The surface this binder covers is a patchwork of strands, loops and helices, where tryptophans and tyrosines lie among charged side chains and a glycine-containing loop. It belongs to a pyridoxamine 5'-phosphate oxidase-related FMN-binding protein from the Terrabacteria group.

The target sequence: MQEDRMALRRWLERHADRLYAYLTTVGRRTGRPHRIEIWFAVADGRVYLLSGGRDRSDWVRNIRANPQVTLELGGEVHTGKARVLQPDTAEDQLARRLLVEKYRRGGELDEWGRTSLPIVIEFEGVS

The starting design, a helical minibinder of 63 residues: MEKKYIRKMKKALKEAEIKYKDEKLAQSYIRDFRKELKGYSDEHAKLALRMFQTLMNEFQTYD

A model of the two together, with the target as the first chain:
């Protein structure tokens, strides 16, 4: 239990500086896996995402229907649960800061950071 | 060699502007990226292009 959480935390920390992760969500109508390349940030054993398409994005719609996801990062794949963050919470603000700070070298992202829908992925260790 | 990714970025911005003409958020991101493109080296534009394409994927529908 605690060793699994430490291993998951080390996995995330080892790869936190990578530019892309690969998120697989379950198709809300078909039940089929949908894998996308996505930006991510790591903090406190969690992964944060922003959706510029907000609730219109297919992967966000899939998460709302089935929060179980897998994340491939650094060639390793682990299952987690995704949820939309509550607005105006400390975690909401953290997610936006982390994503904008990590990716702003490629362009102006202030509007994206402000308008996007933030999501957290939590990883539970295998019992 | 010079400006290869600047040219690709300009093309991508124009194509996305047309494709997502009804998506206000997409248009705002397009405007922001277009504004920053001035002064980019071609190497920086390569990073920007990859990132812009990732952002625009949020507005794709699969059907």
């Amino acid at each position: 239990m605690q060793e699994d959480r430490m291993a998951l935390r080390r996995w995330l920390e080892r790869h936190a500086d990578r530019l892309y992760a690969y998120l697989t969500t379950v198709g809300r109508r078909t039940g089929r896996p949908h894998r996308i390349e996505i930006w991510f940030a790591v903090a406190d054993g969690r992964v944060y995402l922003l959706s510029g398409g907000r609730d219109r994005s297919d992967w966000v719609r899939n998460i709302r229907a089935n929060p179980q996801v897998t994340l491939e990062l650094g060639g390793e794949v682990h299952t987690g649960k995704a949820r939309v963050l509550q607005p105006d919470t400390a975690e909401d603000q953290l997610a936006r800061r982390l994503l904008v700070e990590k990716y702003r070298r490629g362009g102006e992202l202030d509007e994206w950071g402000r308008t996007s829908l933030p999501i957290v992925i939590e990883f539970e260790g295998v019992s | 060699m010079e400006k290869k990714y600047i040219r690709k970025m300009k093309k991508a911005l124009k194509e996305a502007e047309i494709k997502y003409k009804d998506e206000k958020l997409a248009q705002s991101y397009i405007r922001d990226f277009r504004k920053e493109l001035k002064g980019y080296s071609d190497e920086h534009a390569k990073l920007a292009l990859r990132m812009f394409q990732t952002l625009m994927n949020e507005f794709q529908t699969y059907d």

Nothing here is measured by experiment; the structures and the effects on binding are all computed predictions. Each mutant carries one swap and is compared with the parent sequence, meaning the best design up to that point.

What happens with L25I, which trades leucine for its isomer in the binder's second helix? The mutant is predicted to bind worse. Leu25 rests against target Arg54 and Thr115, whereas the isoleucine version cannot be placed reliably on the target. Isoleucine branches closer to the backbone, which may suit the helix or the available space less well.

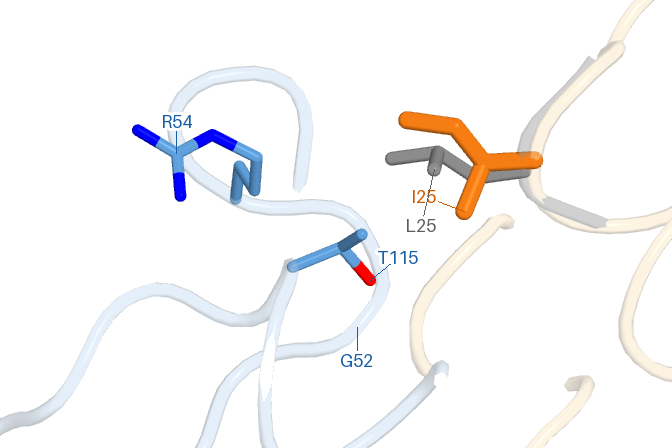
L25I laid onto the earlier design's pose near target Gly52, Arg54 and Thr115, with the old side chain gray, the new one orange and target residues blue. The close-ups each come from a single predicted structure, whose polar contacts are dashed; the discussion ignores those that don't recur across predictions.

How does L47F, an aromatic ring in the third helix, compare? It comes out about level in the prediction, and the parent sequence stays. Leu47 touches target Arg105 and Gly106; phenylalanine keeps both and also reaches Leu19. Touching more of the target evidently need not improve a design.

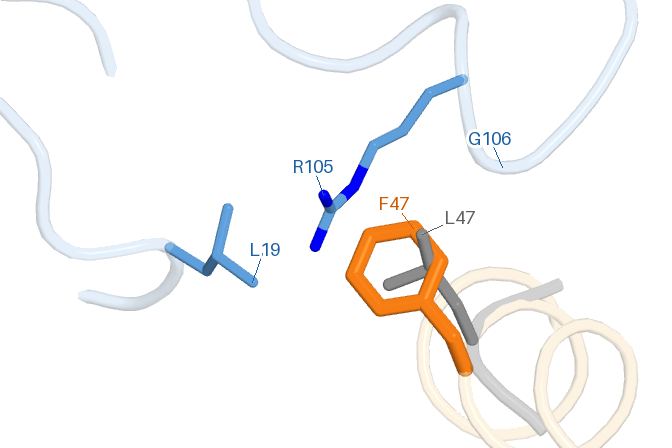
L47F beside target Leu19, Arg105 and Gly106.

What does R50G do by removing a side chain from the third helix? This mutant is expected to be a weaker binder. Arg50 lies against target Tyr20 and forms a salt bridge with Glu37. Glycine can supply neither interaction, and no dependable binding arrangement emerges. Its flexibility may also loosen the helix.

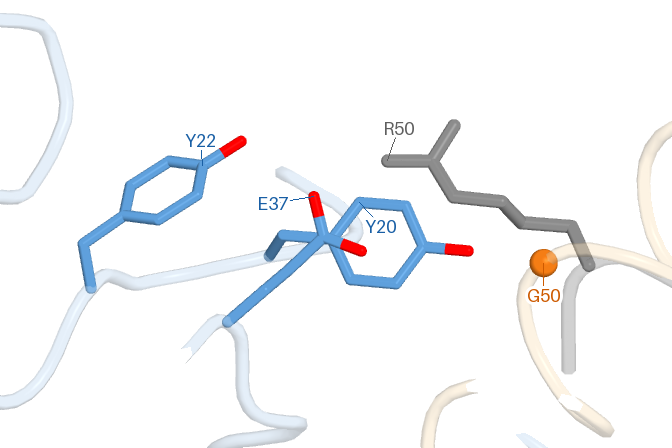
R50G with target Tyr20, Tyr22 and Glu37.

And Y29H, which puts a smaller ring in the second helix? It comes out far ahead in the prediction and becomes the parent sequence. Tyr29 touches target Gly52, Glu111 and Trp112 and hydrogen-bonds to Thr115, while His29 keeps only Trp112. The binder shifts: its Leu25 leaves target Arg54 and Thr115 for Gly52, Glu111 and Trp112, and its Phe33 loses target Leu109. A plausible reading is that the smaller ring lets Leu25 settle onto the patch tyrosine had occupied, improving the fit as a whole.

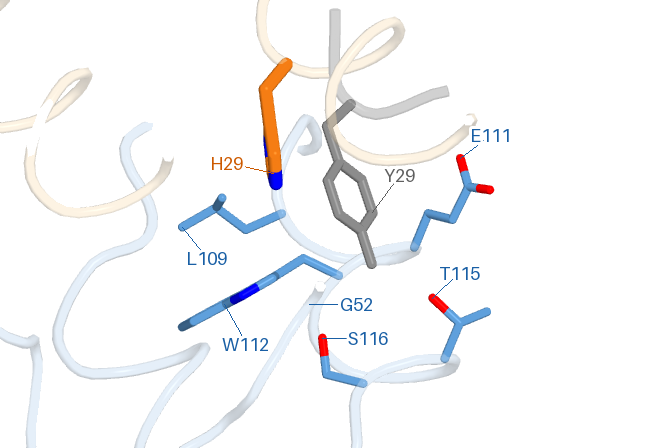
Y29H among target Gly52, Leu109, Glu111, Trp112, Thr115 and Ser116.

Where does E58M, replacing an acid with a nonpolar chain in the third helix, leave the design? The swap is predicted to destabilize the complex greatly. In the parent sequence, Glu58 nestles against target Ser51 and Trp112, hydrogen-bonds to Trp112, and makes hydrogen bonds involving backbone atoms with Ser51, Gly52, Gly53, Ser57 and Trp59. Methionine gives no trustworthy placement. The carboxylate probably anchors this network, holding the binder's backbone where it too can bond.

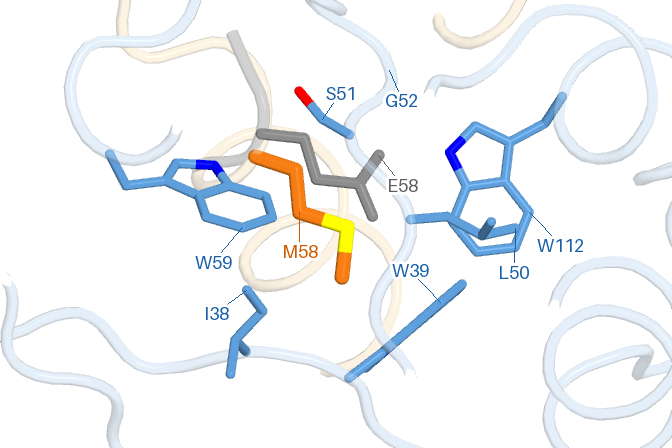
E58M with target Ile38, Trp39, Leu50, Ser51, Gly52, Trp59 and Trp112.

What follows from D32Q, an amide in place of an acid in the second helix? The mutant is predicted to bind better, so Gln32 joins His29 in the parent sequence. Both aspartate and glutamine lie against target Glu108, and the contacts alone do not explain the gain. Removing a negative charge beside that glutamate may relieve repulsion.

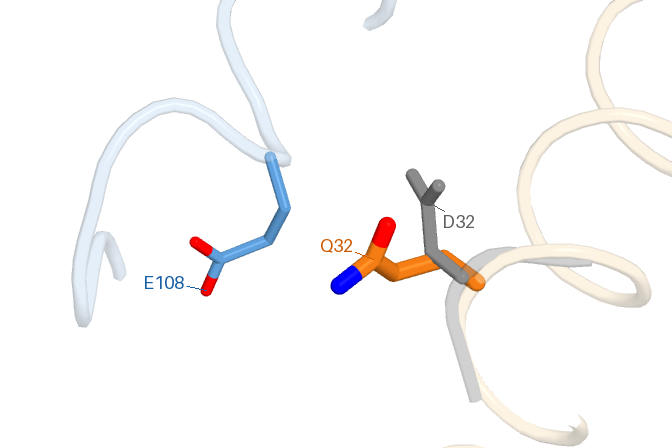
D32Q next to target Glu108.

How does the third helix take L55F? This mutant is far inferior by the score. Leu55 sits against target Trp39 and Trp112, whose broad rings are natural partners for an aliphatic side chain. Phenylalanine is also hydrophobic, yet the binder's position becomes uncertain with it, suggesting that shape matters at this spot.

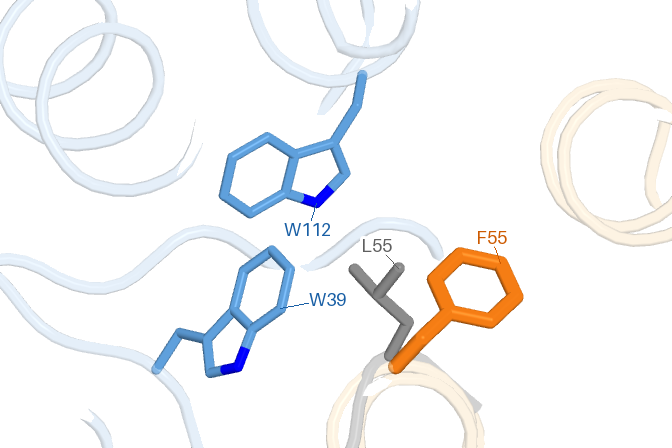
L55F laid onto the earlier design's pose, with target Trp39 and Trp112.

What if R50E reverses the charge at position 50? A much weaker binder is expected. In the current parent sequence, Arg50 lies along target Tyr20, hydrogen-bonds to Tyr22 and pairs with Glu37. Glutamate only grazes Tyr20, and is probably repelled by Glu37. The binder also moves, its Leu25 slipping from target Gly52, Glu111 and Trp112 back to Arg54 and Thr115, while its His29 picks up target Glu111.

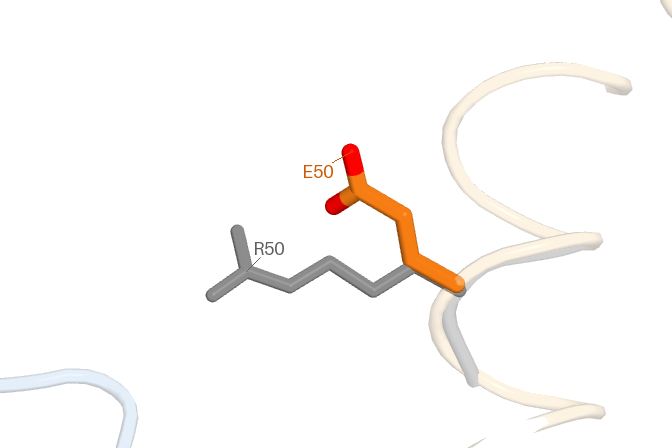
R50E with the old binder laid onto the new pose, and no target residue near enough to be drawn.

How does an aromatic side chain fare at position 58, in E58Y? It falls far behind in the prediction, with no reliable bound arrangement. Tyrosine has a hydroxyl, but carries it on a bulky, neutral ring. Like methionine, it presumably cannot reproduce the hydrogen bonding of Glu58 around target Gly52 and Trp112.

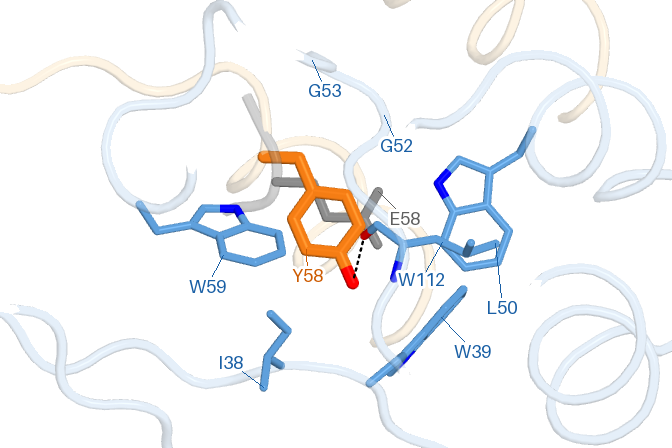
E58Y among target Ile38, Trp39, Leu50, Gly52, Gly53, Trp59 and Trp112.

What comes of E36A, which trims an acid in the second helix to a methyl group? The mutant is predicted to bind much worse. Glu36 sits near the like charge of target Glu108, but also forms a salt bridge with Arg105. Alanine loses the bridge and hardly reaches Glu108. As the binder shifts, its Leu25 trades target Gly52, Glu111 and Trp112 for Arg54, its His29 meets target Glu111, and its Gln32 hydrogen-bonds to that glutamate's backbone. The salt bridge seems to be worth more than any repulsion removed.

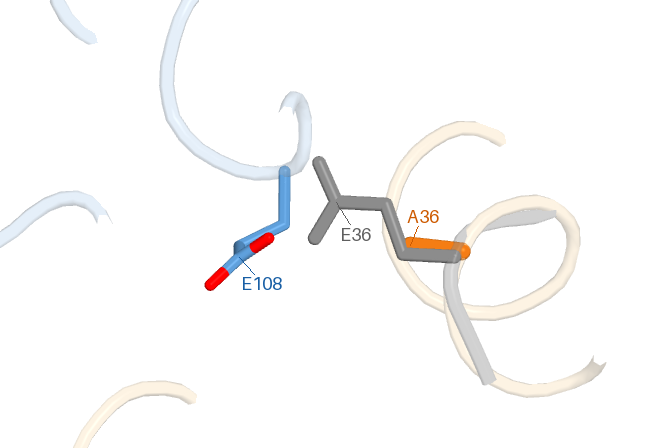
E36A near target Glu108, with the old binder laid onto the new pose.

What about T54W, which brings tryptophan into the third helix? The swap is predicted to destabilize the complex severely. Thr54 fits against target Tyr20, Glu37, Ile38 and Trp39, and hydrogen-bonds to Glu37. The mutant finds no convincing placement, probably because so closely surrounded a position has little room for a double ring.

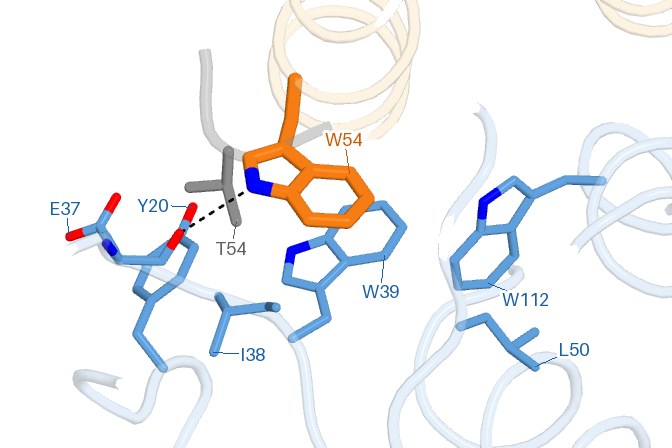
T54W with target Tyr20, Glu37, Ile38, Trp39, Leu50 and Trp112.

What is the effect of L55I, which keeps the size of the side chain and moves its branch? This mutant comes out far behind in the prediction. Isoleucine still touches target Trp39 and Trp112, so the local partners do not explain the loss. The binder shifts, however: its Leu25 gives up target Gly52, Glu111 and Trp112 for Arg54 and Thr115, and its His29 gains target Glu111. A small change of shape on one helix may alter how its neighbour sits.

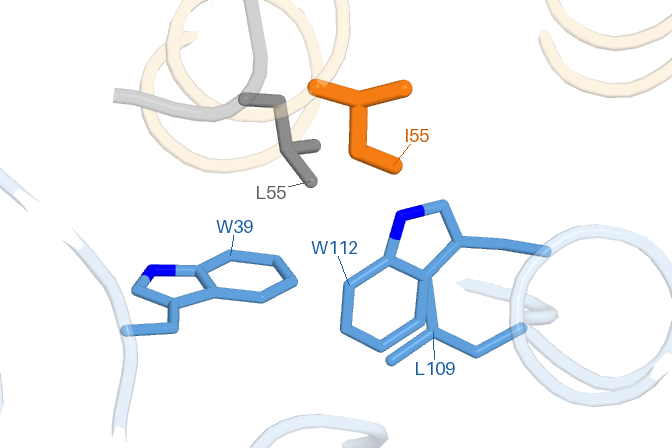
L55I beside target Trp39, Leu109 and Trp112.

How does a small polar residue do at position 50, in R50S? It is far inferior by the score, and the binder's placement is unresolved. Serine can form hydrogen bonds, but it has no charge to offer target Glu37 and is probably too short to replace arginine against Tyr20 and Tyr22.

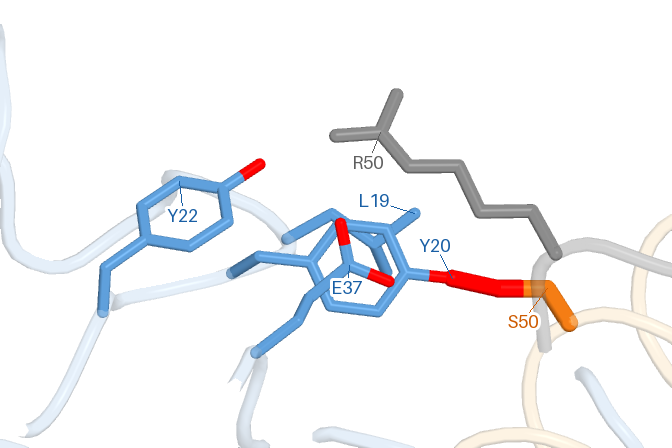
R50S with target Leu19, Tyr20, Tyr22 and Glu37.

What does Y62N change, out in the binder's C-terminal loop? The mutant is expected to be a far weaker binder. Tyr62 leans on target His34 and Asp58 and has a backbone hydrogen bond to Asp58; asparagine keeps only that bond. Elsewhere, binder Glu36 loses its salt bridge with target Arg105, and binder Glu58 loses its backbone hydrogen bond to target Trp59. The ring may steady more of the interface than its own corner.

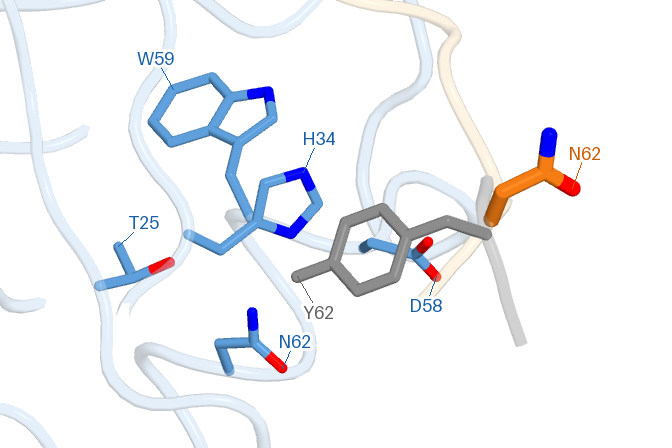
Y62N among target Thr25, His34, Asp58, Trp59 and Asn62.

What happens when L25E puts an acid at position 25? Binding is predicted to be much worse. Leu25 now covers target Gly52, Glu111 and Trp112, and with glutamate no dependable complex is modelled. The swap likely sacrifices hydrophobic contact with Trp112 while bringing a negative charge toward Glu111.

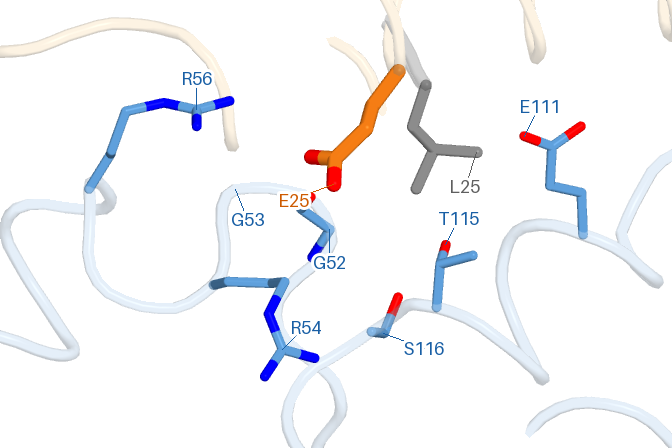
L25E with target Gly52, Gly53, Arg54, Arg56, Glu111, Thr115 and Ser116.

And R50K, exchanging one positive side chain for another? It comes out behind in the prediction, though by less than the serine and glutamate mutants. Lysine preserves the contact with target Tyr20 and the salt bridge with Glu37, but lacks the hydrogen bond to Tyr22. Binder Met51 also loses touch with target Arg105. Charge appears to supply part of what this position needs, and arginine's broader hydrogen-bonding group may supply the rest.

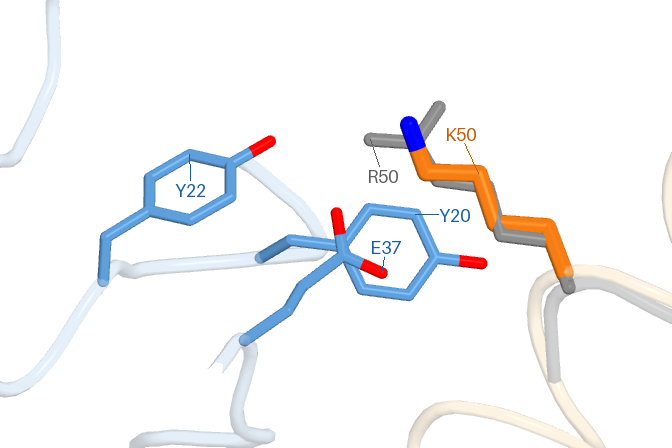
R50K beside target Tyr20, Tyr22 and Glu37.

How does histidine serve at position 55, in L55H? The swap is predicted to destabilize the complex sharply, and the mutant cannot be positioned with any certainty. A flat, polar ring is probably a poor substitute for leucine against target Trp39 and Trp112. Together with the phenylalanine and isoleucine mutants, this points to a preference for leucine's particular nonpolar shape.

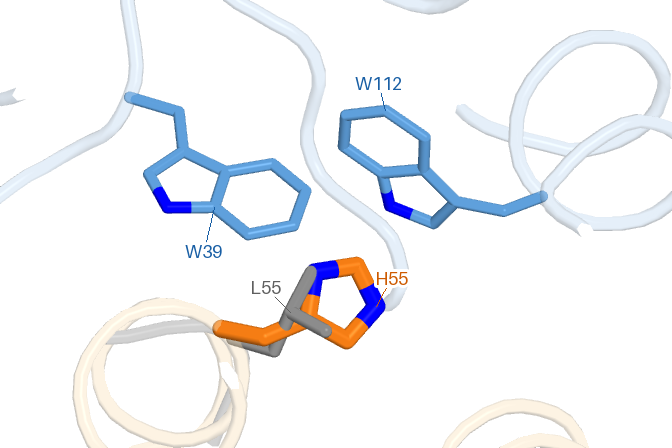
L55H with target Trp39 and Trp112.

The best design overall carries Y29H and D32Q, and is predicted to bind far better than the starting design, with a confidently modelled interface.

Its sequence: MEKKYIRKMKKALKEAEIKYKDEKLAQSHIRQFRKELKGYSDEHAKLALRMFQTLMNEFQTYD

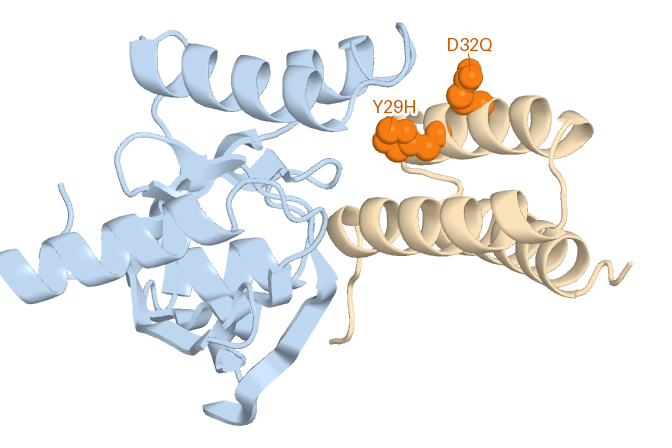
The whole final complex, with the target pale blue, the binder pale orange and the side chains that differ from the start as orange spheres.

What, then, does this target want from a binder? On the third helix, the predictions favor arginine at position 50 for target Tyr20, Tyr22 and Glu37, and a compact, hydrogen-bonding threonine at 54 beside Glu37. They favor leucine at 55 against target Trp39 and Trp112, and glutamate at 58 for the hydrogen bonds around target Ser51, Gly52 and Trp112. Beyond the helix, they favor a tyrosine ring at 62 against target His34 and Asp58.

On the second helix, the predictions favor leucine at 25 and histidine at 29 sharing target Trp112, neutral glutamine at 32 beside target Glu108, and glutamate at 36 paired with target Arg105.

They argue against bulk at binder position 54, nonpolar or aromatic replacements at 58, shrinking the ring at 62 to an amide, and giving up the salt bridges at 36 and 50. They also disfavor polar replacements for the leucines at 25 and 55, where even isoleucine is predicted to weaken binding.